The target is a bacterial BrnT family toxin.

Target sequence: MRAISSIKWTEENVQHIARHGIRPEEVEEVCFNEDNVPFIRSGRENLHYVFGRTYSGRFLFVVAKFARHGEARVITARDMNTWEKNYFKKRGK

Starting antibody Fv, with heavy (HC) and light (LC) chains each numbered sequentially: VH: EVQLVQSGAEVKKPGSSVKVSCKASGYTFTDYFMNWVRQAPGQGLEWMGEILPYDGSTFYAQKFQGRVTITADKSTSTAYMELSSLRSEDTAVYYCARSKGIMSPFLGFAYWGQGTTVTVSS VL: DIQMTQSPSSLSASVGDRVTITCRISENIDEALAWYQQKPGKAPKLLIYAAGYLEDGVPSRFSGSGSGTDFTLTISSLQPEDFATYYCQHTFSKPPTFGQGTKLEIK

In silico complex, binder last:
Amino acid sequence: MRAISSIKWTEENVQHIARHGIRPEEVEEVCFNEDNVPFIRSGRENLHYVFGRTYSGRFLFVVAKFARHGEARVITARDMNTWEKNYFKKRGK
Amino acid sequence: EVQLVQSGAEVKKPGSSVKVSCKASGYTFTDYFMNWVRQAPGQGLEWMGEILPYDGSTFYAQKFQGRVTITADKSTSTAYMELSSLRSEDTAVYYCARSKGIMSPFLGFAYWGQGTTVTVSS
Amino acid sequence: DIQMTQSPSSLSASVGDRVTITCRISENIDEALAWYQQKPGKAPKLLIYAAGYLEDGVPSRFSGSGSGTDFTLTISSLQPEDFATYYCQHTFSKPPTFGQGTKLEIK
Repeated sequence: MRAISSIKWTEENVQHIARHGIRPEEVEEVCFNEDNVPFIRSGRENLHYVFGRTYSGRFLFVVAKFARHGEARVITARDMNTWEKNYFKKRGK
Repeated sequence: EVQLVQSGAEVKKPGSSVKVSCKASGYTFTDYFMNWVRQAPGQGLEWMGEILPYDGSTFYAQKFQGRVTITADKSTSTAYMELSSLRSEDTAVYYCARSKGIMSPFLGFAYWGQGTTVTVSS
Repeated sequence: DIQMTQSPSSLSASVGDRVTITCRISENIDEALAWYQQKPGKAPKLLIYAAGYLEDGVPSRFSGSGSGTDFTLTISSLQPEDFATYYCQHTFSKPPTFGQGTKLEIK
């Protein structure tokens, strides 16, 4: 079972990730990818850092808050920088 | 151009409080952790705490728990650090420092304010 | 608690020297280590992030290496402007603490 089962989208978080050139569909691809399971590092107060790839191969860094039953609220999403790509490749096995 | 401009030097008596401001410009204020770090004369760097202005959430070093309050005002892009019950050992330069990456705690502090000297003396 | 030990605490060197400063961490922090330079009366300046990545605008004579518990900062050919105090910082967990510092002085 995936750590993230659904995403709650609001006008605010859709507009926020759009500032970084990212669509909700791309975040969903990262979070729900069964072939390339995202690497998730926990932060404080249910804040989680999600490292993953879209189906087209784009490397995304997603910050989300997890709620009950695997629901996530996306805070932001952006492309990974070079260090994050290397970190993900190292840890994502 | 990212800039962090802090309020001016303060001289305080023991037992009082100080509140230092840090006005941010040149970036999206809510996207980055803001940290507070102090340095006593001749000493190293000491992390005090952080705030994520997006939701106002904070985390404080245990040493300062109960004495420090970090806040952020999104409308003015300004972070604040208030330290209460001041003692002579609180004499230091206080810095605000912005994290390097968008909502990323892993990469250190890329931008620093100029520092605010707080002197606590009777 | 994550403990950090920086060594040496001070050193003297000449322009043109190769300098190495180490930071030892009490537990595995992966690559979550940063290096800073601080000159008297100035704020620290980020040099290296994620153990080995050079911050924009930092001269290539600075390099960082290491993973896990042992990390180094190297200055390949020391310049007059490099005389300063250097700090490591882990960013693995809260609190993100600093090493004690290494003062680099002119010989």

Every structure here, and every gain, loss or tie in binding, is computed rather than measured.

## Mutant 1: HC 33 and 52

We begin with HC Phe33Met and HC Leu52Gln. In the parent, our best design so far, HC Phe33 packs against the target's Arg44, which HC Leu52 only grazes. We annotate the pair as affinity-reducing in the prediction. The mutant has no reliable pose, so we cannot read its contacts. Trading a ring for a flexible chain and adding a polar amide may both loosen the surface around Arg44.

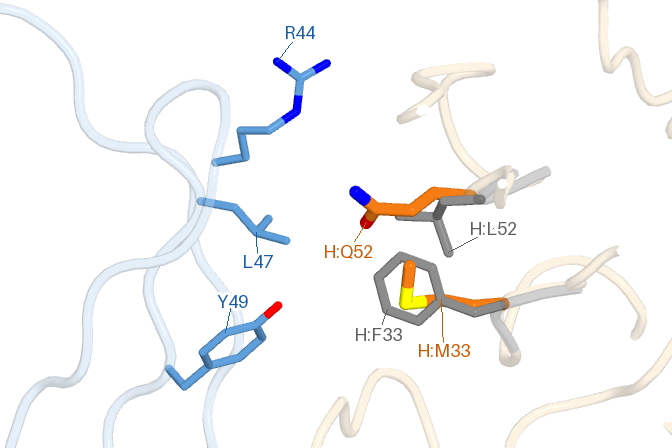
HC Phe33Met and Leu52Gln near target Arg44, Leu47 and Tyr49, with old side chains gray, new ones orange and target residues blue. Throughout, dashed lines are the polar contacts of just the one model drawn; some don't hold up in repeat predictions, and the text doesn't count them.

## Mutant 2: LC 30 and 92

Now take LC Asp30Leu with LC Phe92Trp. LC Asp30 forms a salt bridge with target Arg91, while LC Phe92 lies against target Arg41 and hydrogen-bonds to it through the backbone. By our calculation, this mutant should bind less tightly than the parent. Its placement is uncertain. Leucine cannot form the salt bridge and tryptophan may be too bulky, but we cannot separate the two effects.

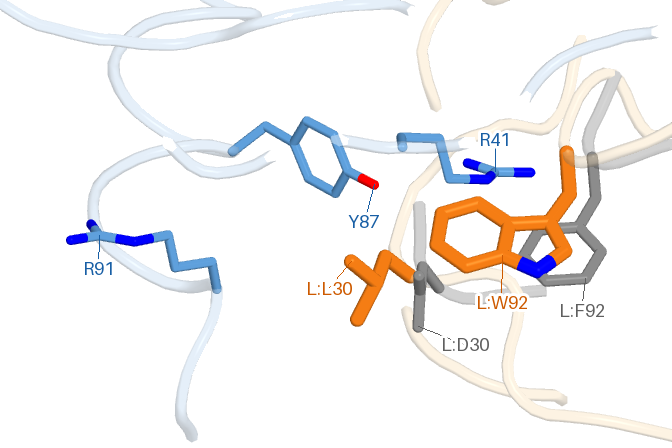
LC Phe92Trp and Asp30Leu near target Arg41, Tyr87 and Arg91.

## Mutant 3: HC 52

HC Leu52Ile moves a single branch point on a side chain that hardly reaches target Arg44. The substitution is predicted to improve binding greatly, and this becomes the parent. HC Ile52 packs against Arg44, and HC Thr58 gains a backbone hydrogen bond to it, although HC Met103 loses target Ile75. Branching nearer the backbone probably puts hydrophobic bulk where the arginine can rest on it.

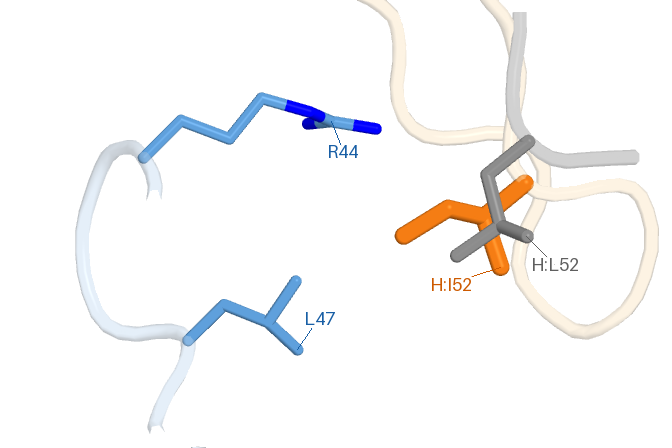
HC Leu52Ile beside target Arg44 and Leu47.

## Mutant 4: HC 33 and 50

Here we combine HC Phe33Leu and HC Glu50Leu. In this parent, HC Phe33 only brushes the target's Arg44, Leu47 and Tyr49, whereas HC Glu50 packs against Arg44 and forms a salt bridge with it. The computed annotation is strongly affinity-reducing, and no dependable pose emerges. Depriving the arginine of its countercharge is a plausible cause, though the lost ring may matter too.

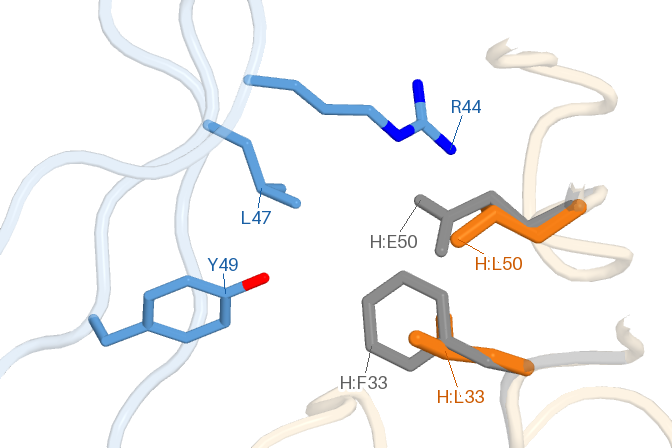
HC Phe33Leu and Glu50Leu, laid onto the parent's pose, with target Arg44, Leu47 and Tyr49.

## Mutant 5: HC 105

HC Pro105Tyr replaces a proline in the third HC loop that rests against target Tyr49. We expect this mutant to bind far less tightly than the parent. The model cannot place it with confidence. Proline is compact and restricts the backbone, so tyrosine may crowd the site, relax the loop, or both.

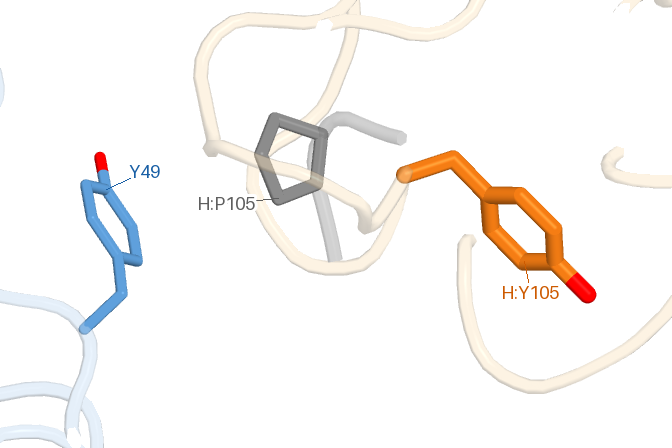
HC Pro105Tyr beside target Tyr49.

## Mutant 6: LC 92

LC Phe92Glu puts an acid where a ring lies against target Arg41 and the backbone hydrogen-bonds to it. The substitution is predicted to weaken binding sharply. LC Glu92 does form a salt bridge with Arg41, plus a backbone hydrogen bond to target Arg44. But the ring's packing is gone, and HC Glu50 and Ile52 stop packing against Arg44. The new charge pair apparently cannot pay for that rearrangement.

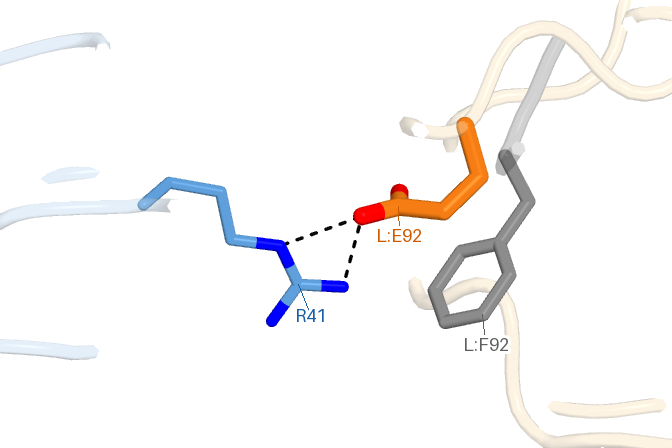
LC Phe92Glu beside target Arg41.

## Mutant 7: LC 30

LC Asp30Glu lengthens an acidic side chain by one carbon. In the current parent, the aspartate merely skims target Tyr87. Our predicted annotation is affinity-enhancing, and we carry the substitution forward. LC Glu30 forms salt bridges with the target's Arg41 and Arg91. The charge is unchanged, so the likely benefit is reach.

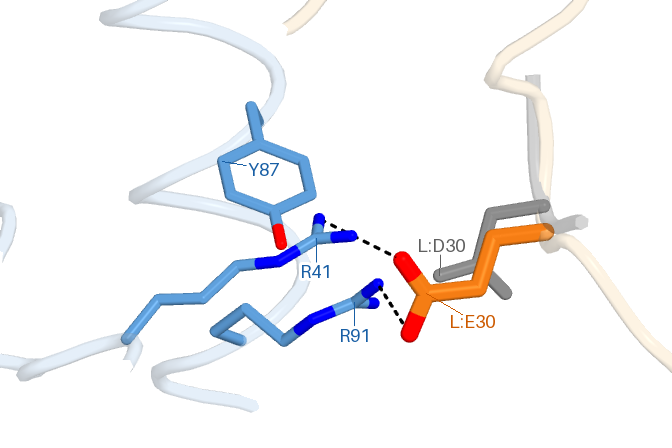
LC Asp30Glu with target Arg41, Tyr87 and Arg91.

## Mutant 8: HC 57 and 102

Consider HC Ser57Thr with HC Ile102Thr. HC Ser57 hydrogen-bonds to target Lys65 and, through the backbone, to target Arg44. HC Ile102 has packing and a backbone hydrogen bond with target Arg78. In the model, this mutant should bind much less tightly than the parent.

HC Thr102 preserves the Arg78 contacts. HC Thr57 keeps Lys65 but trades Arg44 for packing against target Glu45, and HC Glu50 and Ile52 lose their hold on Arg44. That disruption is the likeliest explanation, though neither substitution is tested alone.

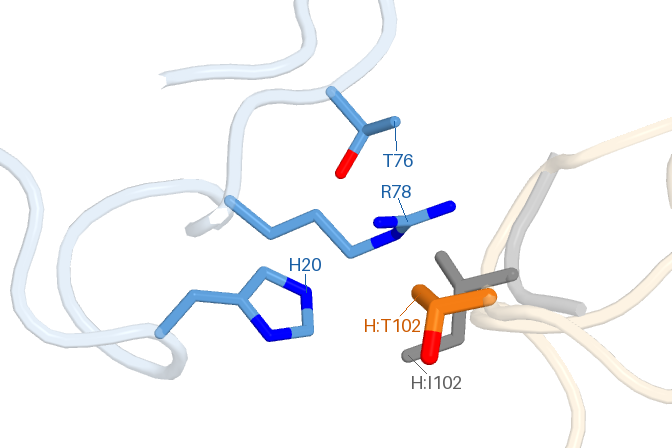
HC Ile102Thr with target His20, Thr76 and Arg78.

## Mutant 9: HC 102 and 104

HC Ile102Leu and HC Ser104Pro share a loop. The isoleucine holds target Arg78 by packing and a backbone hydrogen bond; the serine lightly touches the target's Phe61, Arg78 and Glu84. Together the substitutions are predicted to weaken binding severely. Without a trustworthy pose, we can only suggest that a second proline beside HC Pro105 distorts the loop, or that leucine fits poorly.

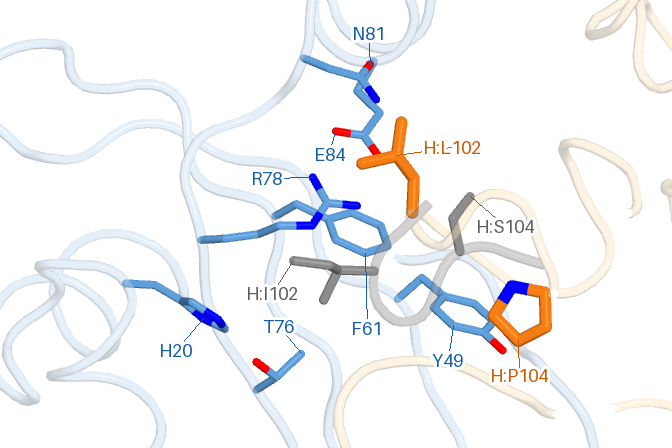
HC Ile102Leu and Ser104Pro, laid onto the parent's pose, near target His20, Phe61, Arg78 and Glu84.

## Mutant 10: HC 51 and LC 92

Next come HC Ile51Tyr and LC Phe92Tyr. HC Ile51 has no stable target contact, while LC Phe92 has its packing and backbone bond with target Arg41. The pair is computed to be strongly affinity-reducing.

LC Tyr92 retains both interactions, and HC Tyr51 makes no lasting contact. Nearby, however, HC Ile52 and Ser57 lose their contacts with target Arg44, and HC Tyr54 leaves target Glu12. The bulkier residue at HC 51 may shift this loop, but we cannot clear the LC substitution.

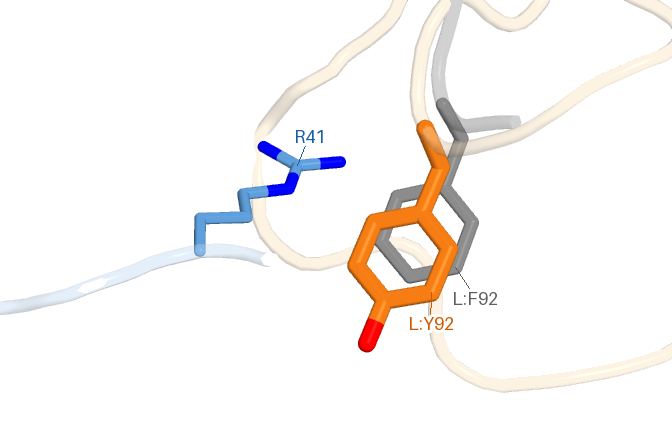
LC Phe92Tyr beside target Arg41.

## Mutant 11: HC 57 and 103

With HC Ser57Phe and HC Met103Ser, one side chain grows and another shrinks. HC Ser57 hydrogen-bonds to the target's Arg44 and Lys65, and HC Met103 sits against its Val63 and Thr76. This mutant is expected to bind far less tightly than the parent.

HC Phe57 exchanges those hydrogen bonds for packing on target Glu45 and Leu47, while HC Ser103 keeps only Thr76. As with threonine at HC 57, HC Glu50 and Ile52 release Arg44. This hints that position 57 has little spare room, though lost methionine packing may contribute.

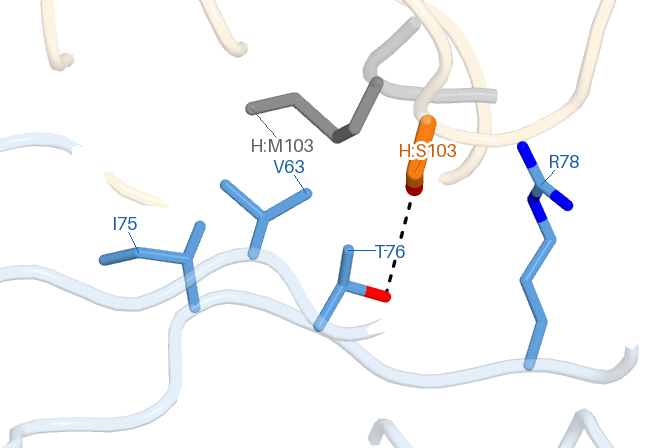
HC Met103Ser with target Val63, Ile75, Thr76 and Arg78.

## Mutant 12: HC 107 and LC 31

We turn to HC Leu107Pro and LC Glu31Gly. The leucine packs against target Trp83, and the glutamate forms a salt bridge with target Lys90. The combination weakens predicted binding substantially. Neither replacement holds a steady contact. HC Phe106 also loses target Tyr49 and Phe61, and LC Glu30 loses target Arg41. Removing both contacts probably unsettles their neighbors, with each substitution's share unknown.

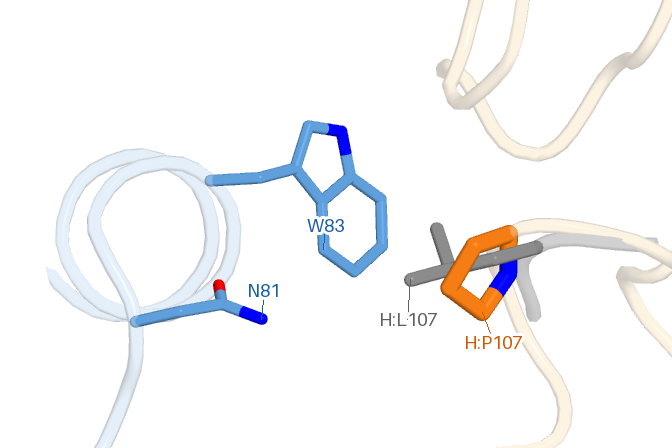
HC Leu107Pro near target Asn81 and Trp83.

## Mutant 13: HC 59 and LC 30

HC Phe59Tyr adds a hydroxyl to a ring lying against target Arg44. LC Glu30Tyr replaces the acid that bridges target Arg41 and Arg91. We annotate this pair as affinity-reducing in the model.

HC Tyr59 still packs against Arg44, while LC Tyr30 settles against target Tyr87 and Lys90. Other contacts shift in both directions. The new packing probably fails to replace the salt bridges, consistent with the earlier leucine at LC 30, although both tests include another substitution.

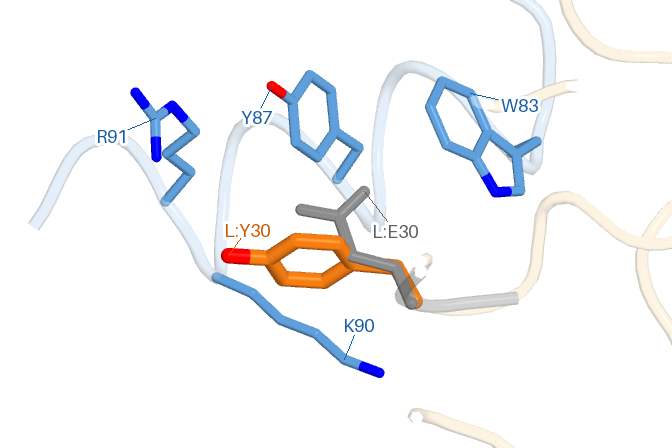
LC Glu30Tyr, with the parent laid onto the new pose, near target Trp83, Tyr87, Lys90 and Arg91.

## Mutant 14: HC 33 and LC 52

Now we pair HC Phe33Tyr with LC Gly52Ser. The phenylalanine makes glancing contact with the target's Arg44, Leu47 and Tyr49; the glycine has no persistent partner. By prediction, the mutant should bind about as well as the parent, which we keep. HC Tyr33 hydrogen-bonds to Tyr49, LC Ser52 remains unengaged, and HC Phe106 loses target Phe51. The gain and loss may cancel.

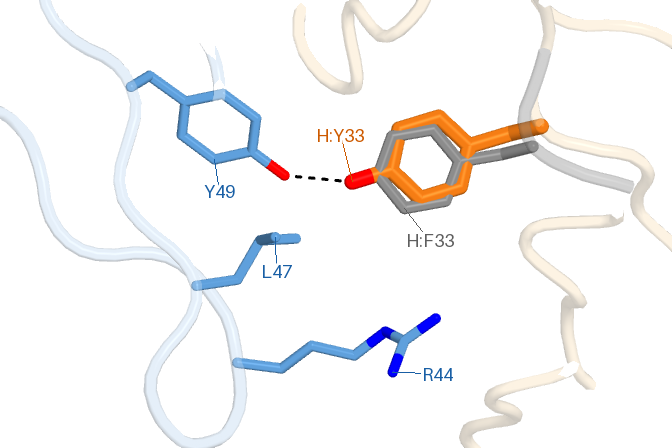
HC Phe33Tyr with target Arg44, Leu47 and Tyr49.

## Mutant 15: HC 28 and 101

Take HC Thr28Phe and HC Gly101Asp. The threonine scarcely touches target Arg19, and the glycine has no steady contact. Together they improve predicted binding, and both enter the parent.

HC Phe28 packs against Arg19. HC Asp101 forms a salt bridge with target Arg78 and a hydrogen bond with target Asn81, while HC Ile102 gains packing against target His20. Both substitutions plausibly help by giving an arginine a ring or a countercharge, but we cannot divide the credit.

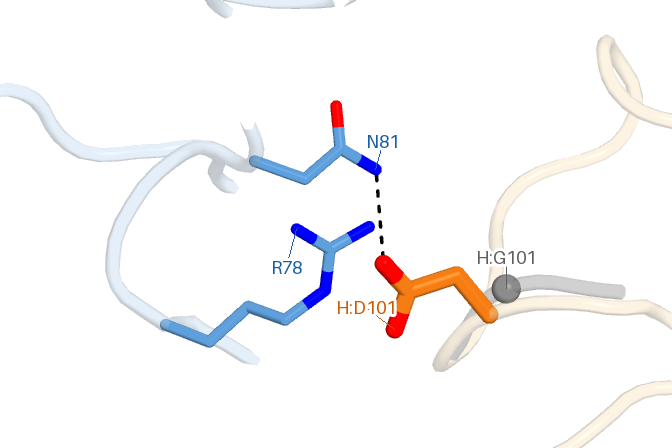
HC Gly101Asp with target Arg78 and Asn81.

## Mutant 16: HC 102

HC Ile102Asp replaces a residue that packs against target His20 and Arg78, with a backbone hydrogen bond to the latter. The computed annotation is affinity-reducing. HC Asp102 keeps the Arg78 contacts and hydrogen-bonds to His20 instead of packing there. Meanwhile, HC Asp101 loses its Arg78 salt bridge, and HC Asp31 switches from His20 to target His16. The adjacent acids may repel, and isoleucine's shape may also matter, since the threonine and leucine mutants fared poorly too.

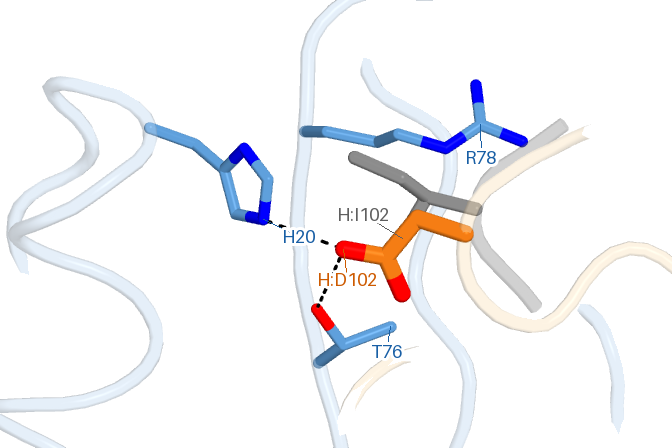
HC Ile102Asp with target His20, Thr76 and Arg78.

## What the target wants

Our best design is mutant 15, carrying HC Thr28Phe, HC Leu52Ile, HC Gly101Asp and LC Asp30Glu. It has a confidently modelled interface and is predicted to bind far better than the start.

Final sequence: VH: EVQLVQSGAEVKKPGSSVKVSCKASGYFFTDYFMNWVRQAPGQGLEWMGEIIPYDGSTFYAQKFQGRVTITADKSTSTAYMELSSLRSEDTAVYYCARSKDIMSPFLGFAYWGQGTTVTVSS VL: DIQMTQSPSSLSASVGDRVTITCRISENIEEALAWYQQKPGKAPKLLIYAAGYLEDGVPSRFSGSGSGTDFTLTISSLQPEDFATYYCQHTFSKPPTFGQGTKLEIK

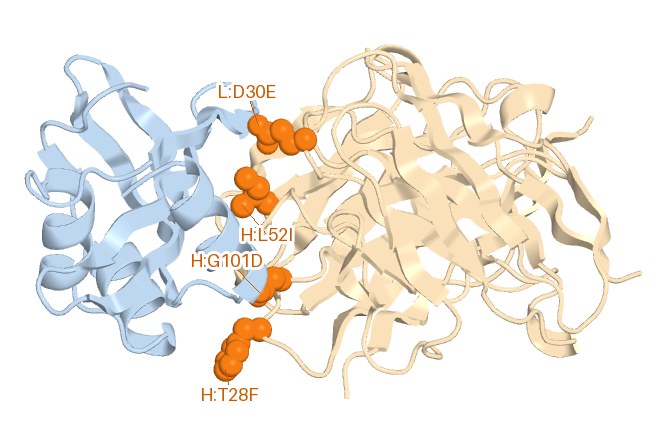
The final complex, with the target pale blue, the binder pale orange and the substituted side chains as orange spheres.

The predictions favor a binder that surrounds this target's arginines with both charge and packing. Target Arg44 appears central, held by an acid at HC 50, isoleucine at HC 52, a small serine at HC 57 and a ring at HC 59. Target Arg41 and Arg91 suit the reach of LC Glu30, with LC Phe92 lying against Arg41. Target Arg78 pairs with HC Asp101 and Ile102, and target Arg19 with HC Phe28 and Asp31. The acids HC Asp55 and LC Glu31 meet target Lys65 and Lys90.

Between these sites, the models favor keeping HC Met103, Pro105, Phe106 and Leu107 as a hydrophobic surface for the target's Val63, Tyr49, Phe51 and Trp83.

They argue against removing paired acids, enlarging HC 51 or 57, and adding or removing prolines in the third HC loop, though much of that evidence comes from double substitutions. Nor does every arginine want another acid: at LC 92 and HC 102, adding one costs existing contacts and lowers predicted binding.